# Side-chain swaps in a minibinder against Drosophila grimshawi GH12721

Target sequence, from GH12721: MGNEYRIAKNVVLTRNSKEQFSKIKILNWVNETLESNLSRIKDLCTGAAYCNLMDILFPNLIQMRNVKFMGNQKIDYIKNFKLLQQGFNKLQVNVSFDIQELIKGNYRENYQFANWFKVFYDRNFESICKNYCAKKARGYQEIGMAISN

Starting 92-residue minibinder: SLENLSKDELAEEVLFILKQVEGIEDPEELKKKLKEKMSKKQLIRFYERYEKNQITEELFDEMEKEAEKGLDGLVELAQKFADADDEELLKQ

This is the structural model for those sequences.
């Protein structure tokens, strides 16, 4: 049996050719795409939004019922990012990210990963992805914000 | 080490960070102003503080408001951040 997922396009960003989006463009894109209401790049550190975005690109790649969309503990965030990593592994997408640094909610690490993910998303988005309902796929749960402070 | 980079290279690194701010229509003019108004030491300090996660998301929001008014205010804010005491930085 072959791979049941369409072939993912890898992204490598170099210092001199790196596509870069403003933080407001990233947040607007996430909120418009997922019908969410995240207010900060830090809110991506839960990992849940990335899992939902991956399900748009590659339906059924991630077991969405296992994603902690409203989780408020670092163990929930770790679980979400591990699901995301497993999805990348299944697609043979070569990306390195440090879950422990991301879940801290630090701006630099979360912006850098979000920017890479936006580029990855854009290169892998196809017109068929428009038939997907992000809210339905997450059981109409809200996407929780990161714990403040 | 950062001290081995030219001022032009350091300004390029800071420019890359500042491109996270929406509304910068002329990045080369911003780089020029960074080189003109910031010392090499200030450019290094800004970059190091970004790499240490000492730039808050709130500071980028302030930079965005300044960028709406023009590049001079944006550069002044970057200078202020580079020159701030560590204690002042923690209050952001």

The target site combined helical residues (Lys23, Ile24, Lys25, Ile41, Lys42, Tyr107, Arg108, Glu109, Tyr111) with loop residues (Gln20, Ser22, Arg40, Asn106) and was rich in basic side chains. The binder met it with helices 1, 3 and 4 and two loop residues, Glu22 and Asn53. All structures and binding changes described here were computed, and none was observed experimentally.

Each variant was built on and compared with the reference, the best design up to that point, initially the starting sequence. Swaps always refer to the binder.

## 1. p.Glu13Met, p.Gln20Asn and p.Ile24Val

These swaps gave much weaker computed binding. In binder helix 1, Met13 still lay against target Arg15 but could not form the glutamate's salt bridge. Binder Asn20 preserved the glutamine's contacts with target Lys23, Tyr107 and Tyr111, while binder loop position 24 had no stable contact before or after. The contacts did not readily explain so large a loss.

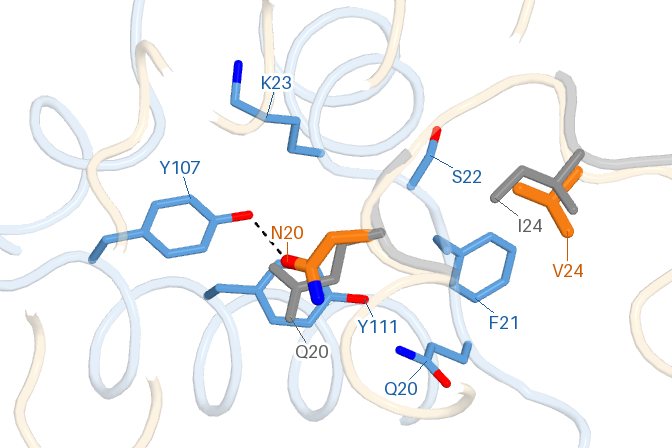
The p.Gln20Asn and p.Ile24Val swaps near target Lys23, Tyr107 and Tyr111, with old side chains gray, new ones orange and target residues blue. The close-ups each come from a single predicted structure, whose polar contacts are dashed; the text counts only contacts that most of the models share.

## 2. p.Phe16Gly, p.Glu22Gln and p.Asn53Asp

One would expect this variant to bind far more weakly than the reference. It could not be placed reliably on the target. Originally, binder Phe16 had rested on target Lys18 and Gln20, binder Glu22 had engaged target Ser22 and Lys25, and binder Asn53 had hydrogen-bonded to target Glu109 and the Arg108 backbone. Glycine may have destabilized helix 1, and aspartate may have repelled target Glu109.

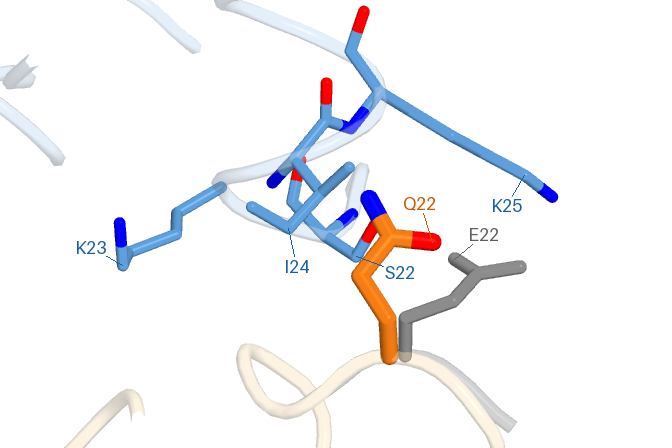
The p.Glu22Gln swap near target Ser22 and Lys25, with the variant superposed on the earlier design's pose.

## 3. p.Glu9Lys, p.Phe16Val and p.Glu22Leu

The sequence containing these swaps bound much more loosely in the model. In helix 1, binder Lys9 lost a marginal contact with target Arg15, and Val16 only grazed target Arg15 and Gln20. Binder Leu22, unable to hydrogen-bond through its side chain, gave up the bond to target Ser22 and the salt bridge to Lys25. Binder Phe60 also left target Lys23, suggesting a general loosening.

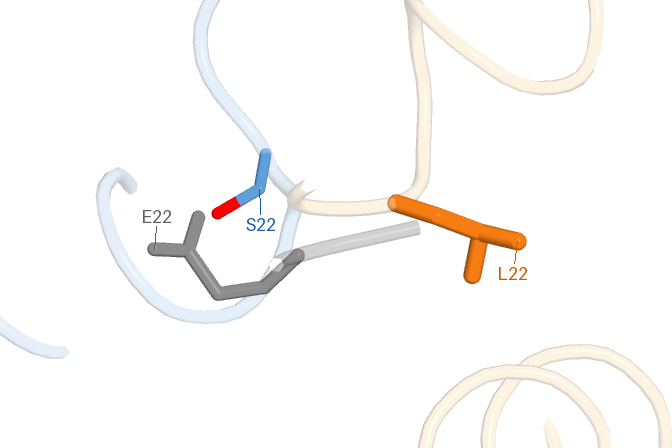
The p.Glu22Leu swap beside target Ser22, with the old binder superposed on the new pose.

## 4. p.Glu13Tyr, p.Gln20Glu and p.Glu22Pro

The predicted effect on binding was a large reduction, and no dependable pose emerged. The swaps removed the binder's acidic partners for target Arg15 and Lys25. They also replaced the amide of binder Gln20, which had hydrogen-bonded to target Tyr107, with a carboxylate that may have been costly to bury against tyrosine rings.

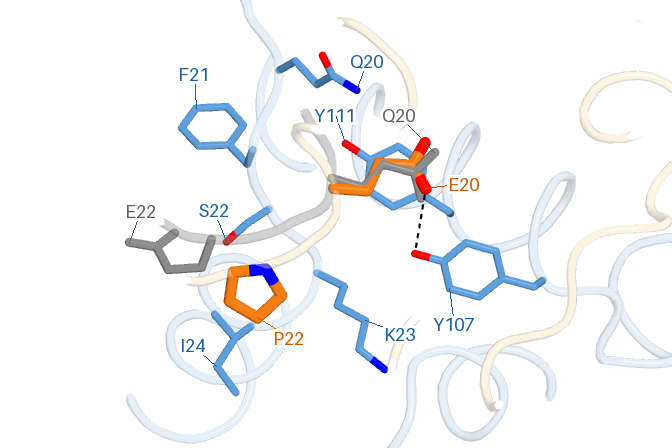
The p.Gln20Glu and p.Glu22Pro swaps near target Ser22, Lys23, Tyr107 and Tyr111.

## 5. p.Glu22Pro and p.Glu64Asp

For this pair, the computed verdict was a large loss. Binder Pro22 sat against target Ser22 and Ile24, without the former bonds to Ser22 and Lys25. In helix 4, binder Asp64 exchanged packing on target Ile24 for a salt bridge with Lys23. That new charge pair apparently did not offset the lost contacts or proline's constraint on the loop.

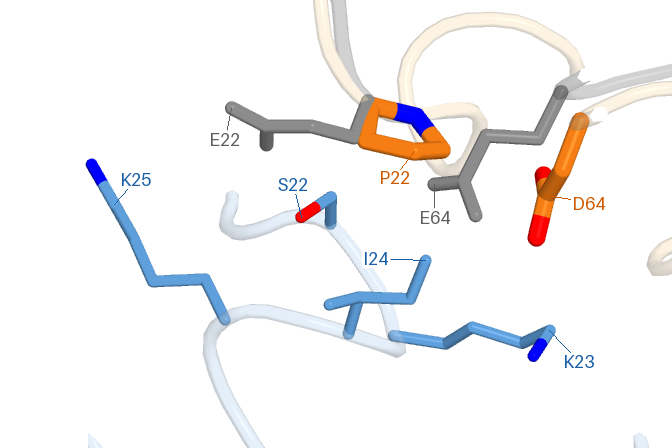
The p.Glu22Pro and p.Glu64Asp swaps beside target Ser22, Lys23, Ile24 and Lys25.

## 6. p.Glu9Lys and p.Gln20Lys

Calculation gave much weaker binding for these two lysines. Binder Lys9 made no lasting contact. Binder Lys20 retained only packing on target Tyr111, losing Tyr107 and the backbone hydrogen bond with Lys23. Binder Glu22 also parted from target Lys25, and binder Asn53 from the target Arg108 backbone. Added positive charge plausibly suited this basic surface poorly.

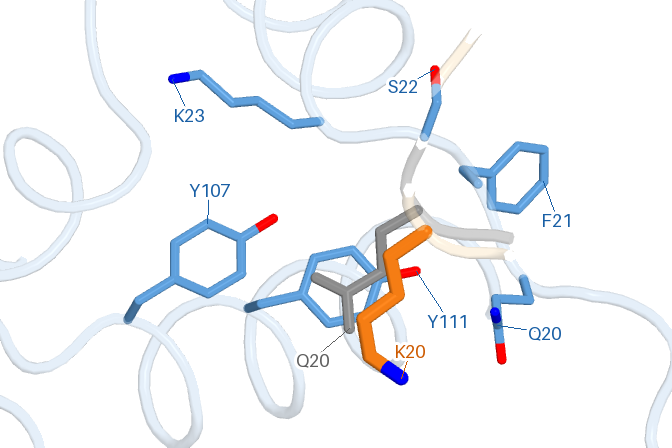
The p.Gln20Lys swap near target Lys23, Tyr107 and Tyr111.

## 7. p.Phe16Leu and p.Glu22Lys

Compared with the reference, this variant would be expected to bind far less tightly. Its position on the target was uncertain. Leucine replaced the ring that had covered target Lys18 and Gln20, while lysine reversed the charge facing target Lys25, possibly turning attraction into repulsion.

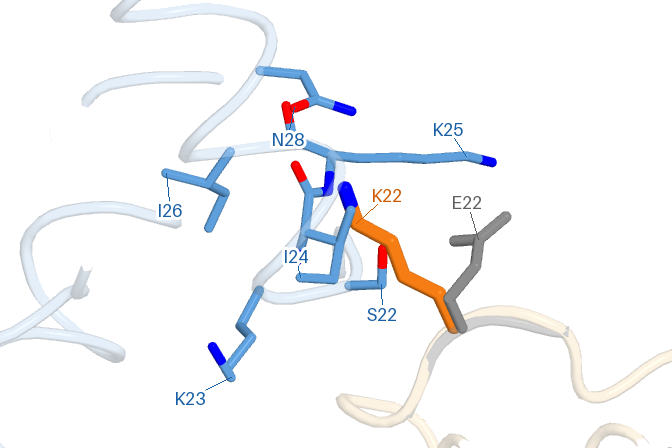
The p.Glu22Lys swap near target Ser22 and Lys25, with the variant overlaid on the earlier design's pose.

## 8. p.Glu13Phe and p.Glu22Gln

This sequence was predicted to bind about as tightly as the reference, which stayed in place. Binder Phe13 leaned on target Arg15, and binder Gln22 kept the hydrogen bond to target Ser22 while packing on Ser22 and Ile24. The salt bridges to target Arg15 and Lys25 were both gone, so neither seemed essential. By inference, the loss in variant 2 owed more to its other swaps than to binder Gln22.

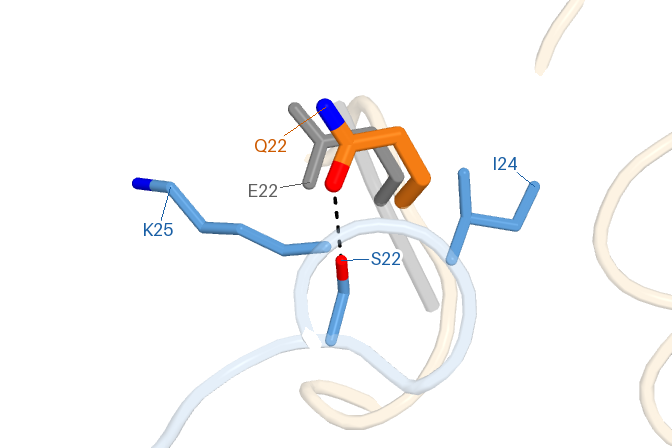
The p.Glu22Gln swap beside target Ser22, Ile24 and Lys25.

## 9. p.Gln20Phe, p.Phe60Tyr and p.Glu64Ile

The modelled effect was a reduction in binding. Binder Phe20 packed on target Gln20 and Tyr111 but lacked the hydrogen bonds to Lys23 and Tyr107. In helix 4, binder Tyr60 kept target Tyr107 but lost Lys23, and binder Ile64 no longer held target Ile24. Binder Phe16 shifted from target Gln20 to Arg15. New hydrogen bonds from binder Tyr50 to target Arg108 and Gln112 apparently did not compensate.

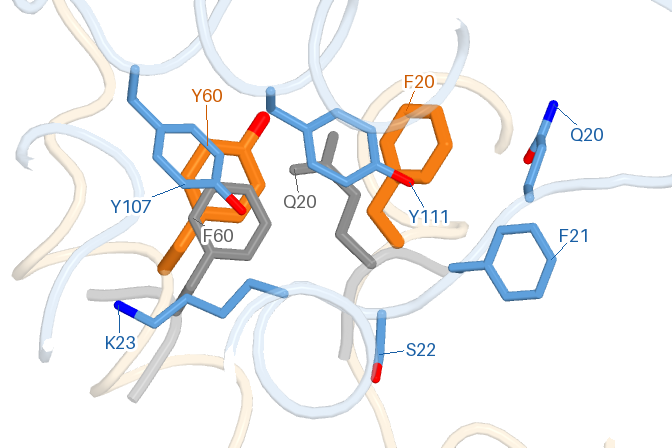
The p.Gln20Phe and p.Phe60Tyr swaps near target Lys23, Tyr107 and Tyr111.

## 10. p.Glu13Pro, p.Gln20Asp and p.Glu51Val

The predicted verdict was a large loss, with no trustworthy pose. Proline could have distorted binder helix 1, aspartate put a charge where glutamine had met the target tyrosines, and valine removed the salt bridge from binder helix 3 to target Arg108. Their contributions could not be separated.

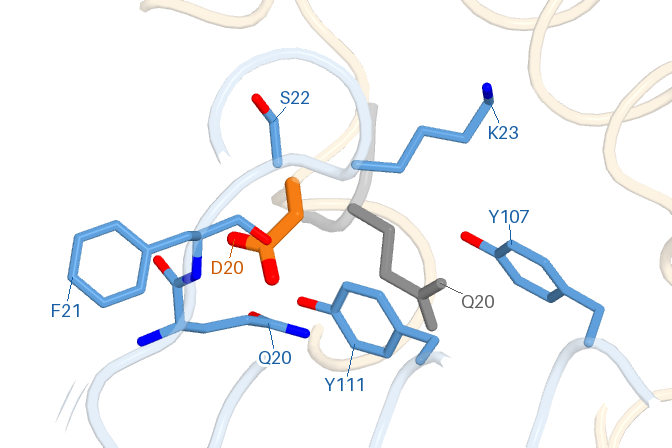
The p.Gln20Asp swap near target Lys23, Tyr107 and Tyr111, with the variant superposed on the earlier design's pose.

## 11. p.Phe16Thr and p.Glu57Asp

These swaps gave tighter computed binding, and the variant became the reference. In helix 4, binder Asp57 preserved the glutamate's whole network: a salt bridge with target Lys23, hydrogen bonds to the Ile41 and Lys42 backbone, and packing on Lys23, Arg40, Ile41 and Tyr107. It also gained a backbone-mediated hydrogen bond with target Lys23, so the shorter acid may have fitted more snugly.

Binder Thr16 lost the ring's packing but kept the backbone hydrogen bond with target Gln20. The predicted gain came despite the loss of binder Glu22's salt bridge, binder Gln20's packing on target Tyr107 and binder Phe60's on target Lys23.

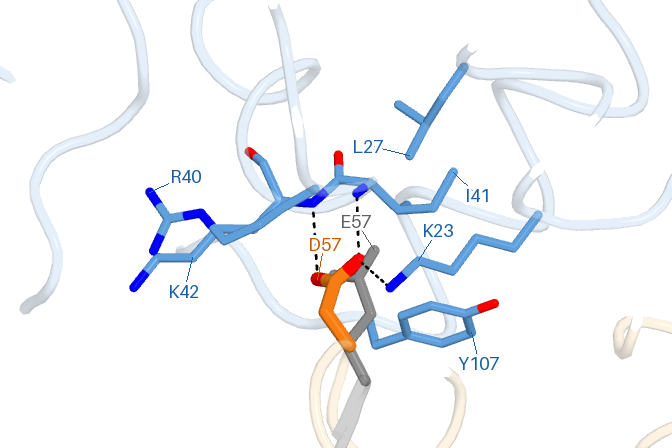
The p.Glu57Asp swap among target Lys23, Arg40, Ile41, Lys42 and Tyr107.

## 12. p.Glu13Asn and p.Leu34Ile

One would expect this variant to bind about as tightly as the new reference, and it was not carried forward. Binder Asn13 surrendered the salt bridge to target Arg15, again suggesting that this pair mattered little. Binder position 34, in helix 2, had no stable target contact with either side chain.

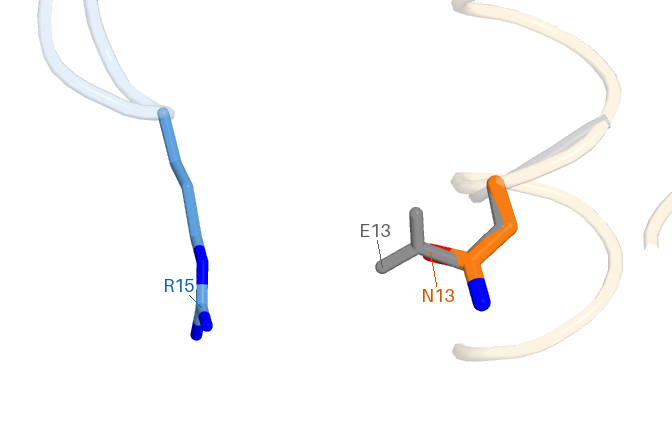
The p.Glu13Asn swap beside target Arg15.

## 13. p.Glu13Tyr, p.Asp57Met and p.Glu58Trp

The sequence carrying these swaps was predicted to bind far more loosely, and it found no reliable placement. Methionine could reproduce neither binder Asp57's salt bridge to target Lys23 nor its carboxylate hydrogen bonds, making it a likely cause. Binder Trp58 also added bulk where glutamate had brushed target Arg40, and binder Tyr13 removed the charge facing target Arg15.

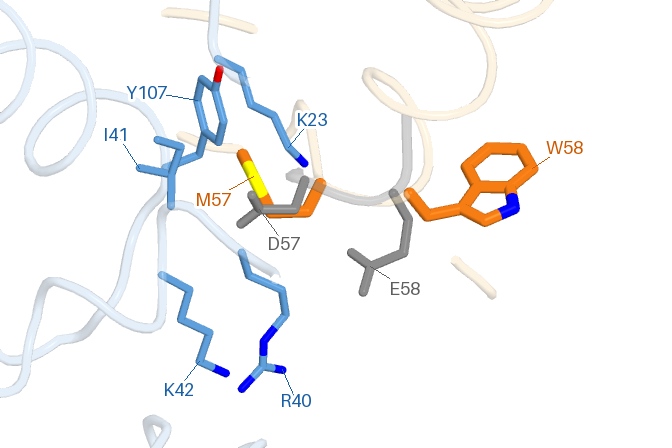
The p.Asp57Met and p.Glu58Trp swaps near target Lys23, Arg40, Ile41 and Lys42, with the variant overlaid on the earlier design's pose.

## 14. p.Thr16Phe, p.Glu64Asp and p.Asp86Glu

The computed effect on binding was roughly neutral, and the reference was retained. Restored binder Phe16 packed on target Arg15 and Gln20, binder Asp64 settled against target Ile24, and Glu86 in binder helix 6 made no steady contact. Binder Lys19 gained packing on target Gln20 and binder Glu22 regained its salt bridge, while binder Asp57 lost its backbone-mediated bond with target Lys23. The result hinted that Asp57, more than Thr16, lay behind variant 11's gain, although neither was tested alone.

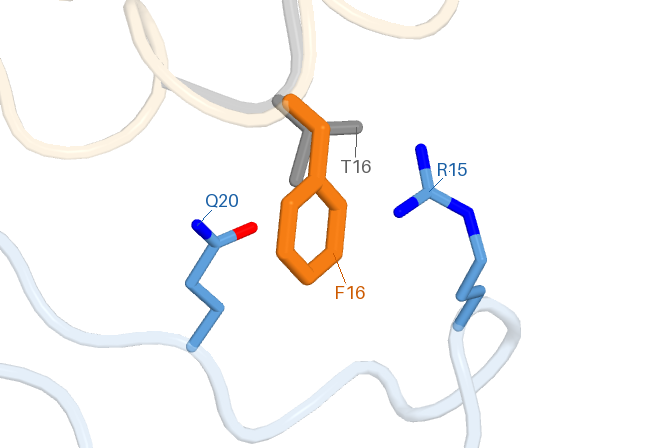
The p.Thr16Phe swap beside target Arg15 and Gln20.

## 15. p.Glu13Asn, p.Lys19Arg and p.Glu22Ala

Here the modelled verdict was a loss. Binder Asn13 again released target Arg15, and Arg19 in binder helix 1 only skimmed target Gln20 and Ser22, as lysine had. Binder Ala22 lost the hydrogen bond to target Ser22 and most of the packing along Ser22, Ile24 and Lys25. Since Asn13 had been tolerated in variant 12, alanine was the likeliest cause.

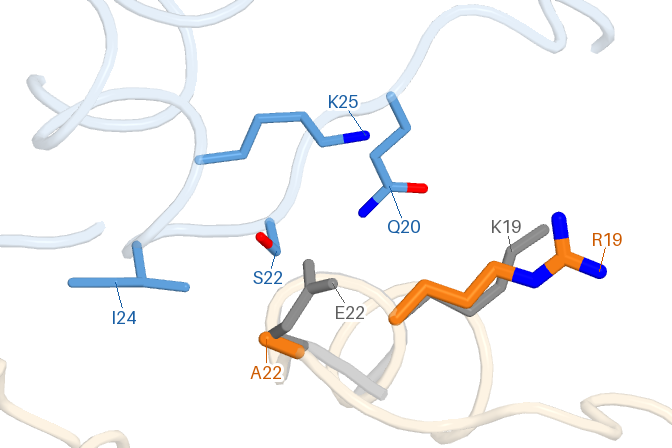
The p.Glu22Ala and p.Lys19Arg swaps near target Gln20, Ser22, Ile24 and Lys25.

## 16. p.Glu13Asn, p.Leu59Ile and p.Glu64Phe

Calculation gave tighter binding for these swaps, and the variant became the reference. Binder Phe64 packed on target Ile24, which glutamate had only grazed, while binder Asn13 and Ile59 (helix 4) made no steady target contact. Binder Glu22 recovered its salt bridge to target Lys25, and binder Asn53 gained a hydrogen bond to the target Tyr107 backbone, though binder Asp57 stopped packing on target Lys23. Covering a nonpolar side chain with a ring plausibly helped, but an indirect contribution from binder Ile59 remained possible.

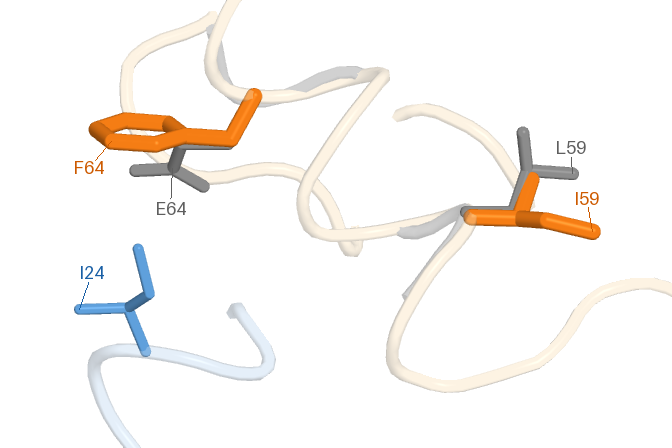
The p.Glu64Phe and p.Leu59Ile swaps, shown with target Ile24.

## The final design and the target's preferences

Variant 16 was the best design overall, carrying p.Glu13Asn, p.Phe16Thr, p.Glu57Asp, p.Leu59Ile and p.Glu64Phe. Its interface was modelled with confidence, and its predicted binding was far stronger than that of the starting design.

Final sequence: SLENLSKDELAENVLTILKQVEGIEDPEELKKKLKEKMSKKQLIRFYERYEKNQITDEIFDEMFKEAEKGLDGLVELAQKFADADDEELLKQ

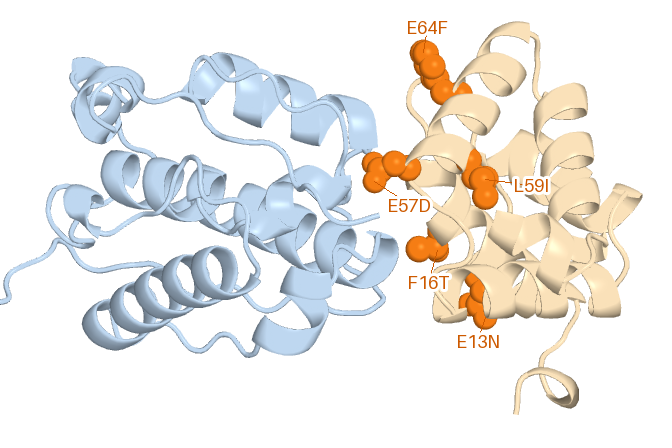
The final complex, with the target pale blue, the binder pale orange and side chains differing from the start as orange spheres.

Because swaps always came in groups, preferences at individual positions remained inferences. The predictions favored an acid, apparently best as aspartate, at binder position 57, pairing with target Lys23 and bonding to the Ile41 and Lys42 backbone, with binder Asp61 also engaging Lys23. They favored glutamine at binder position 20, since every variant replacing it fared worse, and glutamate or glutamine at 22, able to hydrogen-bond to target Ser22.

Binder Tyr50, Glu51 and Asn53 held the target's Asn106 to Arg108 stretch, and binder Phe60 lay on target Tyr107, though these were little explored. At binder position 64, phenylalanine covered target Ile24, which isoleucine had not done in its variant. Binder position 16 accepted threonine or phenylalanine, both keeping the backbone hydrogen bond with target Gln20, and position 13 needed no charge. The predictions disfavored variants that added lysine facing this basic site, put proline or glycine in binder helix 1, or placed nonpolar side chains at binder positions 20, 22 or 57.